# Replacements in a minibinder against a Trichoplax DUF4440 protein

The starting design is a 64-residue minibinder that lays two helices across the β-sheet of a DUF4440 domain-containing protein from Trichoplax and pairs a short strand with the sheet's edge. All structures and binding outcomes here are computed predictions, with no measurements behind them.

Target sequence: MASGSESDIGDKISKASKKFHDTLNSNNLDEIKSMYTSDATLMPHGYESVIGNEAITEFYRSLKREGATHGKVSMVEWGAIGHDLLFERGTFTVYTKEGVPIDVGKYVTIWKEIDQELKAYIDIANSNSRNSSN

Starting binder sequence: SLTPEQRKKAEALIRKLLRIMLEGNDDDDDDDESNEETERRLREVFREFRENGLLSDYGDSDSQ

This is the structural model for those sequences.
Amino acid sequence: MASGSESDIGDKISKASKKFHDTLNSNNLDEIKSMYTSDATLMPHGYESVIGNEAITEFYRSLKREGATHGKVSMVEWGAIGHDLLFERGTFTVYTKEGVPIDVGKYVTIWKEIDQELKAYIDIANSNSRNSSN
Amino acid sequence: SLTPEQRKKAEALIRKLLRIMLEGNDDDDDDDESNEETERRLREVFREFRENGLLSDYGDSDSQ
Repeated sequence: MASGSESDIGDKISKASKKFHDTLNSNNLDEIKSMYTSDATLMPHGYESVIGNEAITEFYRSLKREGATHGKVSMVEWGAIGHDLLFERGTFTVYTKEGVPIDVGKYVTIWKEIDQELKAYIDIANSNSRNSSN
Repeated sequence: SLTPEQRKKAEALIRKLLRIMLEGNDDDDDDDESNEETERRLREVFREFRENGLLSDYGDSDSQ
């Protein structure tokens, strides 16, 4: 067609994000590795940066052991830089397995398109609360 | 594709995004105001991307 549309890029990002969150929710965490580039950086709120898709996978395993079982995101803005980098930003909520929200905030993810797949390259979170106490 | 100048600018804006997100993790008694300021600064960076011709296929959500 004449050009790619906003919905095409947003749909592509939404599909990658959905696959990621479905994988977290399914306990099939070995697949997380393939959803990040090998040199990716994860910057979780309150933790040192996690570098590399193997370390990032292990970080998510540890979070699940601590009770942070799944999350949801709402995408707010997105776009493409060239044909191989995609930006998104939005809000997130992380839940326990009982469905209790334990973290709410905003995120920025930079995706690389590699061999027609999106892989997260930079993934950074900024939690909204100083620790809503429980 | 981006020119070398455009790539350099894009990299600088990406670093600005990261700085904004890391600074917004900080201190402060009033989380609502800090969160809104972080949101405003993020929107400003995306405007800079657009104004410098660095973004294509831009979109935003009209949340319900």

On binder helix 1, I14, L17, L18 and M21 cover a hydrophobic patch that includes target M43, V108, I110 and I124. Helix 2 makes more polar contacts, with binder N35 hydrogen-bonded to target K106 and binder E39 paired with target R89. The backbone of binder S56, G59 and S61 bonds to target A80, W78 and V76, respectively.

Each mutant is made from, and compared with, the best design so far, called the reference. Residues belong to the binder unless marked as the target's.

## D30P and L54V

The prediction is that D30P with L54V strengthens binding. In the loop between the helices, D30 has no stable partner, whereas P30 rests on target N128 and S129. Proline may help by stiffening this acidic loop. V54, like the leucine before it, only grazes target A80 and I81. Nearer the proline, N25 and D27 gain hydrogen bonds to target A125 and H45. Neither replacement is tested alone, and both pass into the new reference.

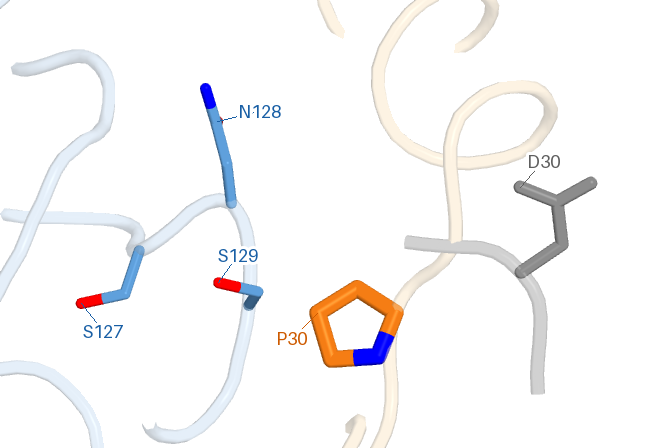
D30P near target S127, N128 and S129, with the old binder laid onto the new pose; the old side chain is gray, the new one orange and target residues blue. Here and below, any dashes link polar atoms that lie close in one sampled model; some don't hold up in repeat predictions, and the text doesn't count them.

## D57S

The binder strand is changed by D57S, with little net effect on predicted binding. Serine keeps the backbone bond to target A80 and exchanges contact with target I9 for target E6. The carboxylate appears dispensable, but the reference retains D57.

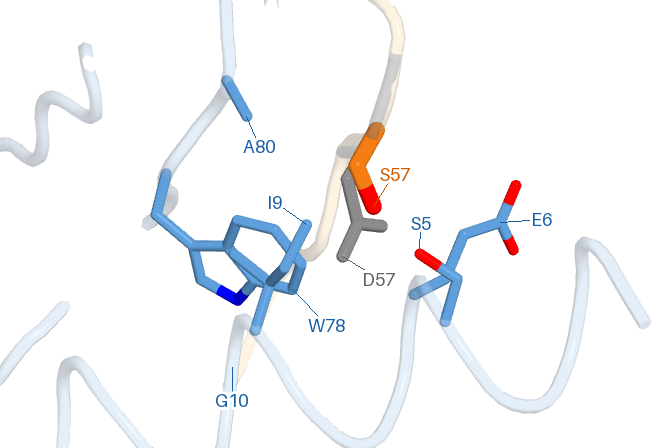
D57S with target E6, I9, W78 and A80.

## M21L and S56F

M21L with S56F is likely a large setback. M21 reaches from helix 1 across target K106 to V108 and I124 to N126. The shorter, branched leucine loses target K106, Y107 and A125. In the strand, F56 keeps the backbone pairing but has no hydroxyl to bond with target A80 and G82. Either loss could contribute, and neither replacement is kept.

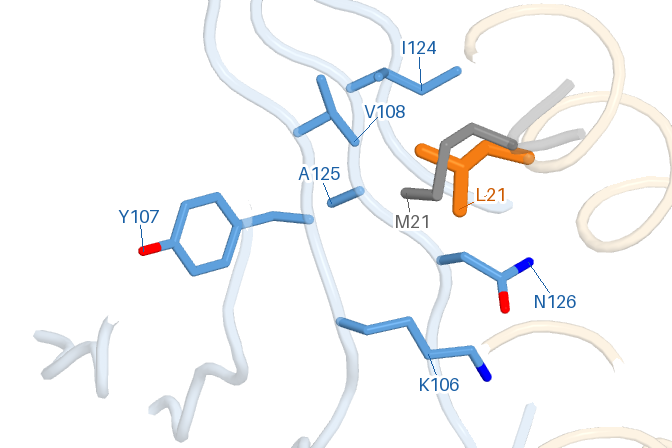
M21L among target K106, Y107, V108, I124, A125 and N126.

## E39L and R50K

In the modelled complex, the E39L/R50K mutant binds far less favorably than the reference. No reliable pose emerges, so its contacts are unknown. Both sites lie on helix 2, where E39 forms a salt bridge with target R89 and R50 only brushes target E77. Loss of the acid is the more plausible cause, although this pair does not isolate it.

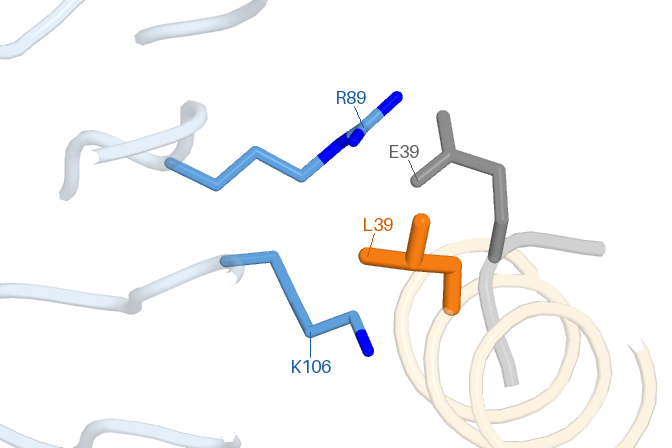
E39L beside target R89 and K106.

## P30Y, F46V and F49R

By the model's reckoning, the P30Y/F46V/F49R mutant is a much weaker binder than the reference, and its placement is uncertain. On helix 2 of the reference, F46 lies against target E77, W78, F87 and R89, and F49 meets target F87. A small valine and a charged arginine probably substitute poorly for these rings. The loop also loses the proline that sits on target N128 and S129, so the blame cannot be divided.

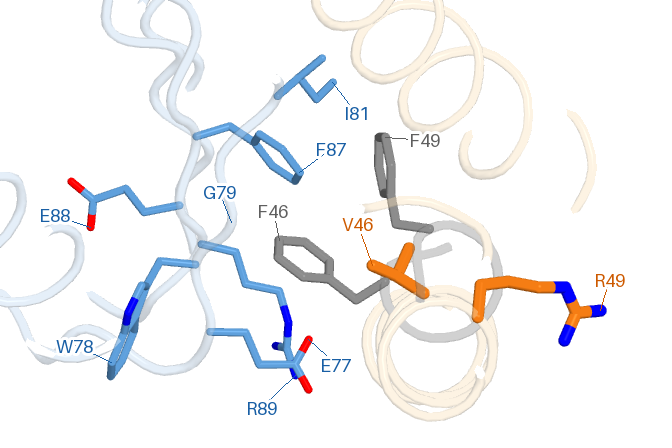
F46V and F49R laid onto the earlier design's pose, near target E77, W78, F87 and R89.

## N35E

N35E is expected to weaken binding. On helix 2, N35 hydrogen-bonds to target K106 and the backbone of target N128. Glutamate still touches target N128 but makes neither bond, despite the attraction a lysine might offer. Side-chain length and hydrogen-bond geometry seem to matter more here than charge.

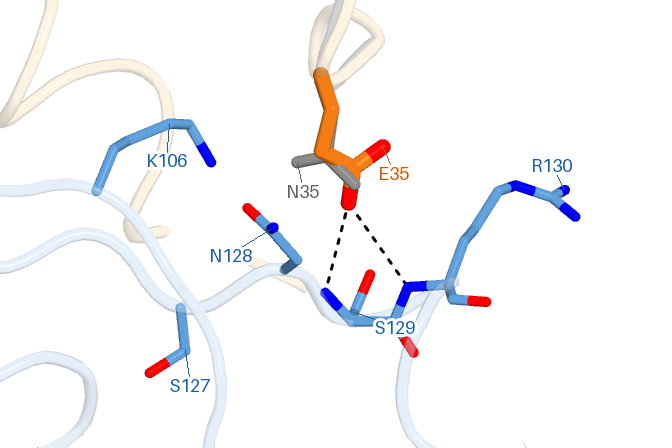
N35E with target K106 and N128.

## N25H and N35T

The binder is changed by N25H and N35T, and predicted binding is impaired. At the end of helix 1, histidine bonds to target N126 but gives up the asparagine's contacts with target H45 and A125. T35 still bonds to target K106 and N128, though no longer to the latter's backbone. E39 loses its salt bridge with target R89, and a new one between D26 and target R130 apparently does not make up for these changes.

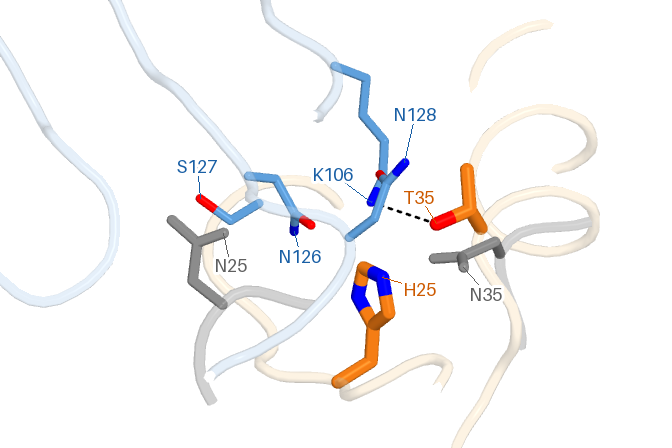
N25H and N35T near target K106, N126 and N128, with the old binder laid onto the new pose.

## M21R, N35D and G59V

Together, M21R, N35D and G59V are likely a major setback. The mutant cannot be placed with confidence. Arginine brings charge to the largely hydrophobic site of M21, aspartate lacks the amide donor of N35, and valine adds bulk where G59 pairs with target W78. Any of these could disturb the interface.

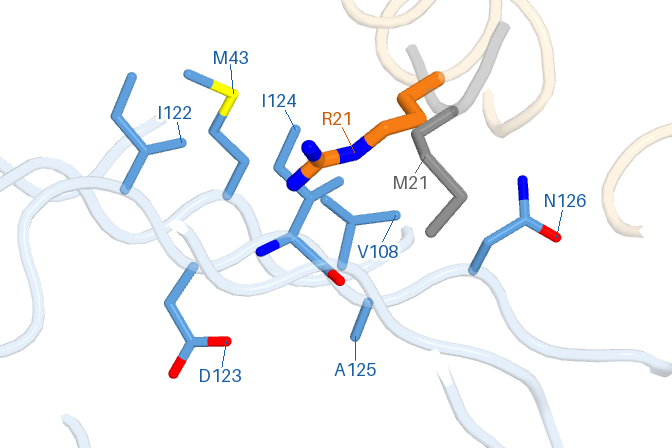
M21R laid onto the earlier design's pose, among target M43, V108, I122 and I124.

## G59Y

In the computed complex, the G59Y mutant binds less favorably than the reference. Tyrosine preserves the strand's backbone bond to target W78 and adds packing against target G10 and W78. However, F46 loses target W78 and F49 shifts from target F87 to I81, which suggests that bulk on the strand unsettles helix 2.

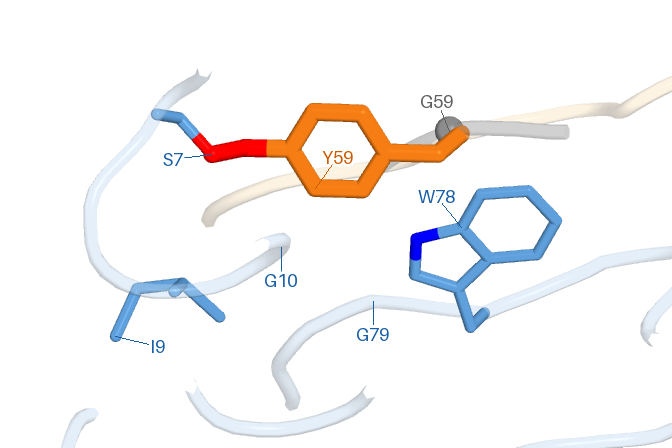
G59Y beside target I9, G10 and W78.

## A10Y, I14L and G59V

The model rates the A10Y/I14L/G59V mutant a weaker binder than the reference. On helix 1, Y10 extends the alanine's contact with target I81 to target L85 and I110, while L14 leaves target I81 and F87 for I122. V59 loses the backbone bond to target W78. Poorer strand pairing may outweigh the added packing, but the effects are not separated.

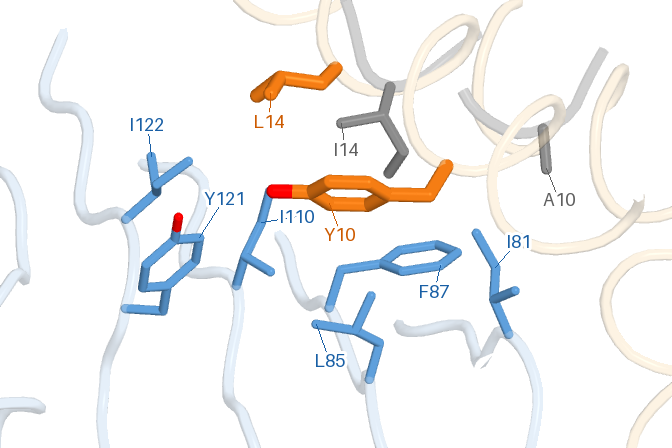
A10Y and I14L with target I81, L85, F87, I110 and I122.

## G59A

The prediction is that G59A weakens binding. Alanine keeps the backbone bond to target W78 and adds packing on that residue, so the contacts do not explain the result. Since even a methyl group is disfavored, the strand may need the small size or backbone freedom of glycine.

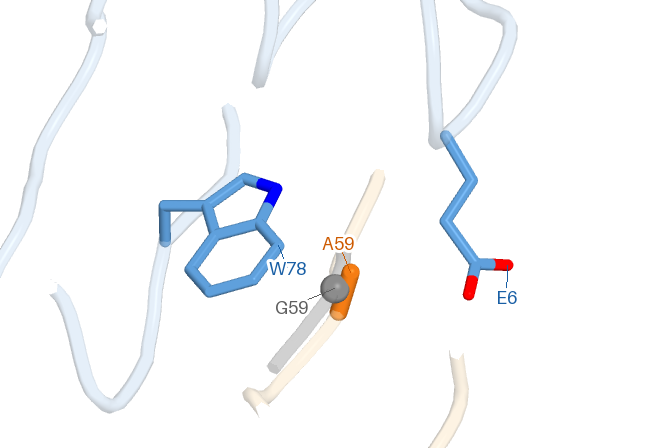
G59A near target E6 and W78.

## M21L, N25H and E39K

The binder receives M21L, N25H and E39K, and what follows is a severe loss of predicted binding. No dependable pose is found. Lysine puts a positive charge where E39 pairs with target R89, so repulsion is plausible. The two helix 1 replacements have each appeared in a poorer mutant and may add to the damage.

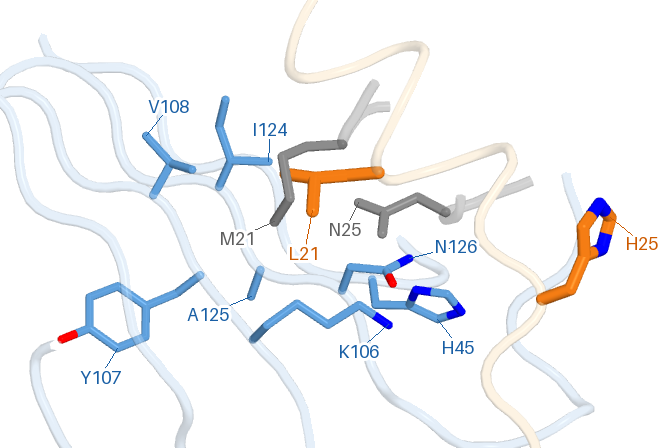
M21L and N25H with target H45, V108, I124 and N126.

## S56M

S56M is likely a setback. Methionine maintains the strand pairing with target A80 and lies against target G82 and H83, but forfeits the serine's side-chain bonds to the backbone of target A80 and G82. As with phenylalanine here, nonpolar contact seems a poor exchange for the hydroxyl.

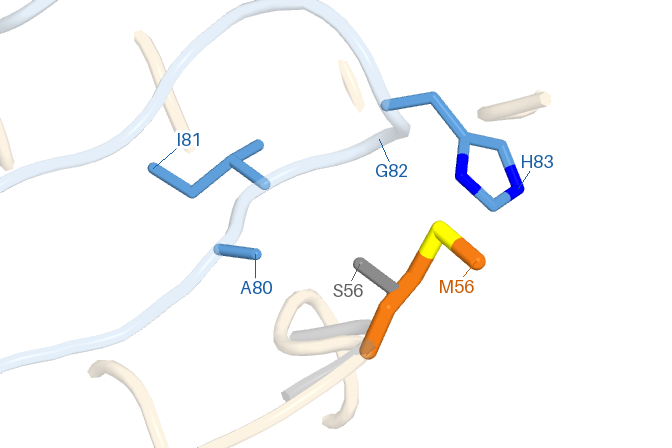
S56M beside target A80, G82 and H83.

## L18E, L42S and G59V

Modelled with the target, the L18E/L42S/G59V mutant binds far less favorably than the reference, and the pose shifts. L18 on helix 1 covers target I110, I122 and I124, whereas glutamate meets only target M43. On helix 2, serine loses the leucine's contact with target R89. V59 leaves target W78 for I9 and H83. A charge facing the isoleucines is probably costly, but both helices and the strand change at once.

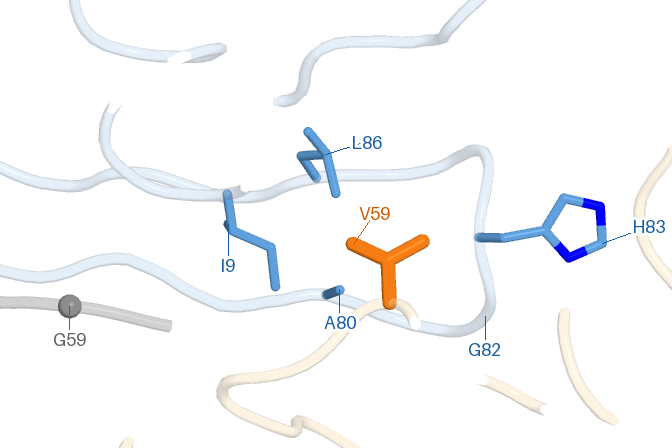
G59V near target I9, A80 and H83, with the old binder laid onto the new pose.

## G24S, D28N and R43Q

By the model's reckoning, the G24S/D28N/R43Q mutant binds much more weakly than the reference. Position 24 on helix 1 stays in marginal contact, and loop residue 28 loses its backbone hydrogen bond with target R130. M21 and F46 also lose some packing. R43Q removes a positive charge on helix 2 near target R89, which might otherwise help. The contacts do not readily account for so large a decline.

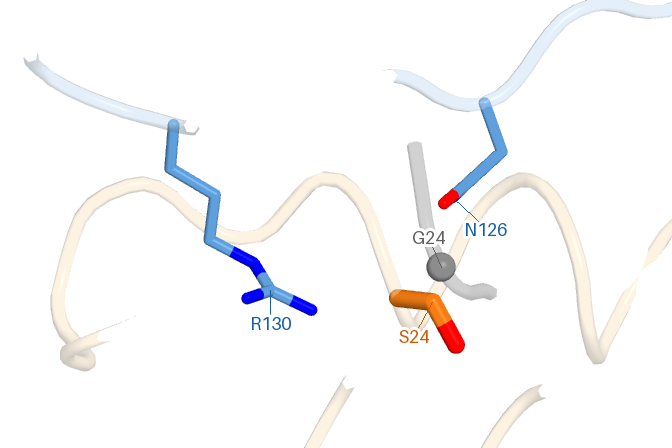
G24S with target N126 and R130.

## L55F

L55F is expected to strengthen binding. In the loop before the strand, leucine touches target F87, whereas phenylalanine lies over target G79, A80 and I81. A flat ring may suit the open surface left by the target's glycine. Helix 1 also adjusts: Q6, L13 and L18 gain target I81, F87 and M43, respectively, while some other contacts lapse. This mutant becomes the reference.

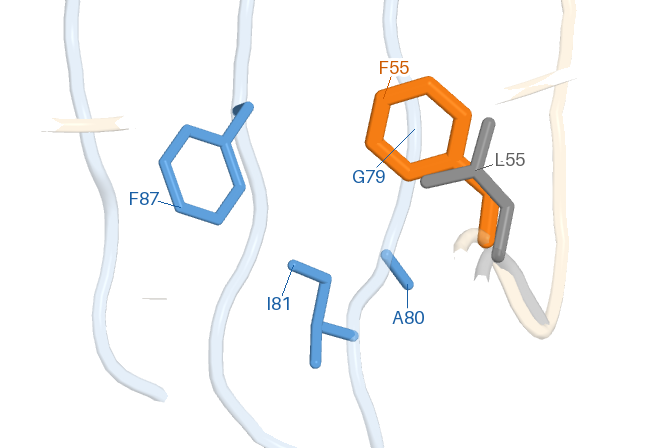
L55F with target G79, A80, I81 and F87.

## E39M

The new reference is changed by E39M alone, and predicted binding is greatly impaired. The mutant has no trustworthy pose. E39 pairs with target R89 and rests against target K106, and methionine offers similar length without the charge. Together with the leucine and lysine mutants, this suggests that the basic patch needs an acid opposite it.

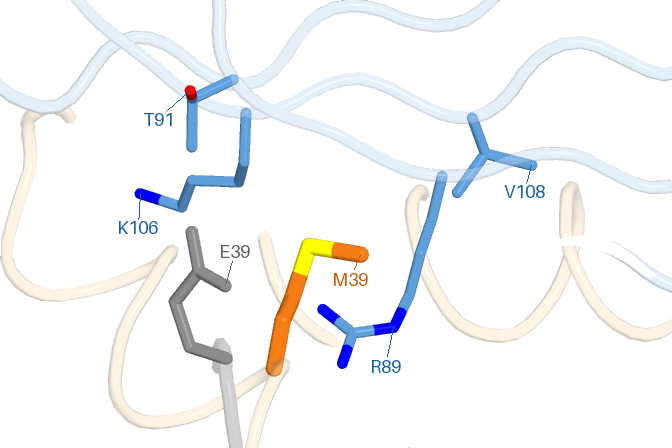
E39M laid onto the earlier design's pose, near target R89 and K106.

## S61T

S61T is likely neutral. Just past the strand, threonine keeps the serine's packing and backbone bond with target V76 and adds a hydrogen bond to the backbone of target M75. A bond at the rim may gain little over one with water, and S61 stays.

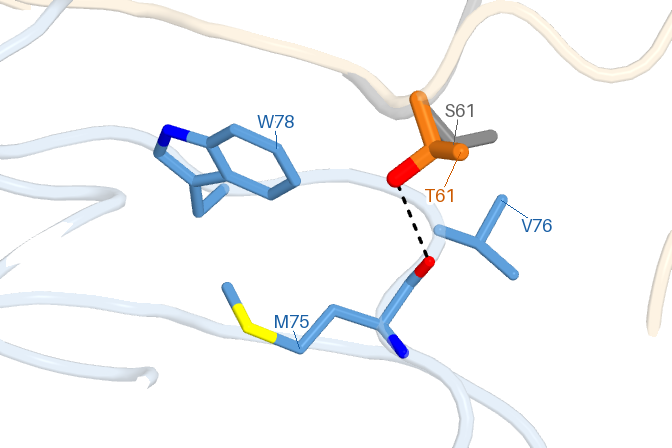
S61T beside target M75, V76 and W78.

## G24A, S56T and S63E

In the modelled complex, the G24A/S56T/S63E mutant binds more favorably than the reference. Alanine, which generally suits helices better than glycine, turns a glancing contact with target N126 into packing and a backbone hydrogen bond, although M21 loses its own bond to that residue. T56 retains a hydroxyl and the bonds to target A80 and G82. Position 63 in the tail has no lasting contact before or after. L22 and L42 gain packing on target I124 and V108. No single replacement can be credited, and all three are kept.

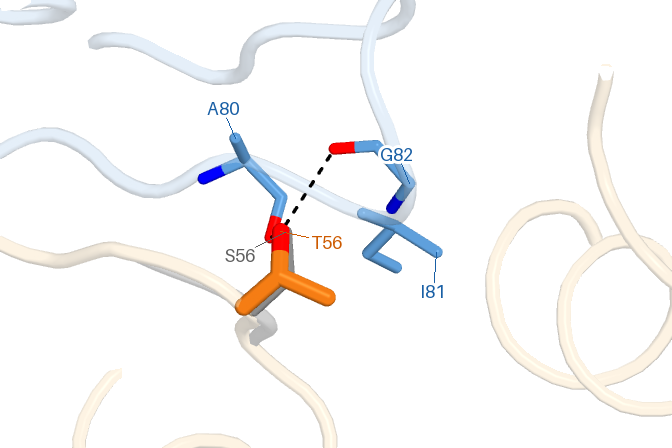
S56T with target A80, I81 and G82.

## The design with G24A, D30P, L54V, L55F, S56T and S63E

This last reference is the best design overall. It is predicted to bind far better than the start, and its interface is modelled with confidence.

Final binder sequence: SLTPEQRKKAEALIRKLLRIMLEANDDDDPDDESNEETERRLREVFREFRENGVFTDYGDSDEQ

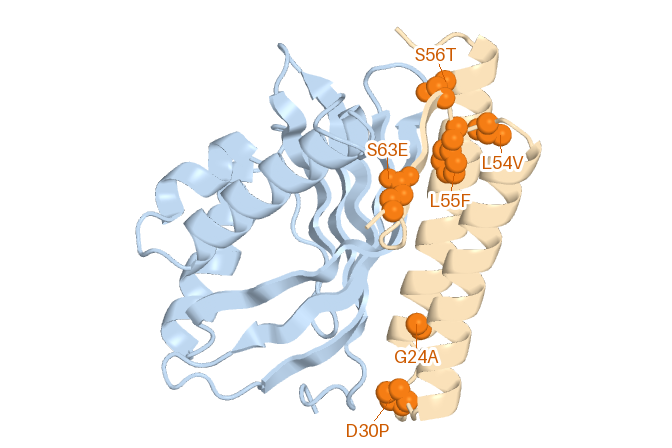
The whole final complex, with the target pale blue, the binder pale orange and side chains that differ from the start as orange spheres.

## What the predictions favor

On helix 1, the predictions favor nonpolar side chains over the target's valine and isoleucines, notably L18 and the long, unbranched M21. Helix 2 does best with an aromatic F46, an amide at 35 and an acid at 39, facing target K106 and R89. The E39 salt bridge is absent from the final model, so general charge complementarity may matter more than that particular pair.

Along the edge of the target's sheet, the favored arrangement is intact backbone pairing, with phenylalanine at 55, a small hydroxyl side chain at 56 and glycine at 59. Positions 57 and 61 tolerate the small polar replacements tried, while A24 and P30 are supported only in combination with other changes. The predictions argue against removing the acid at 39, replacing N35 with glutamate, placing a large nonpolar residue at 56 or adding a side chain at 59. Less directly, they also disfavor charge at 18 or 21.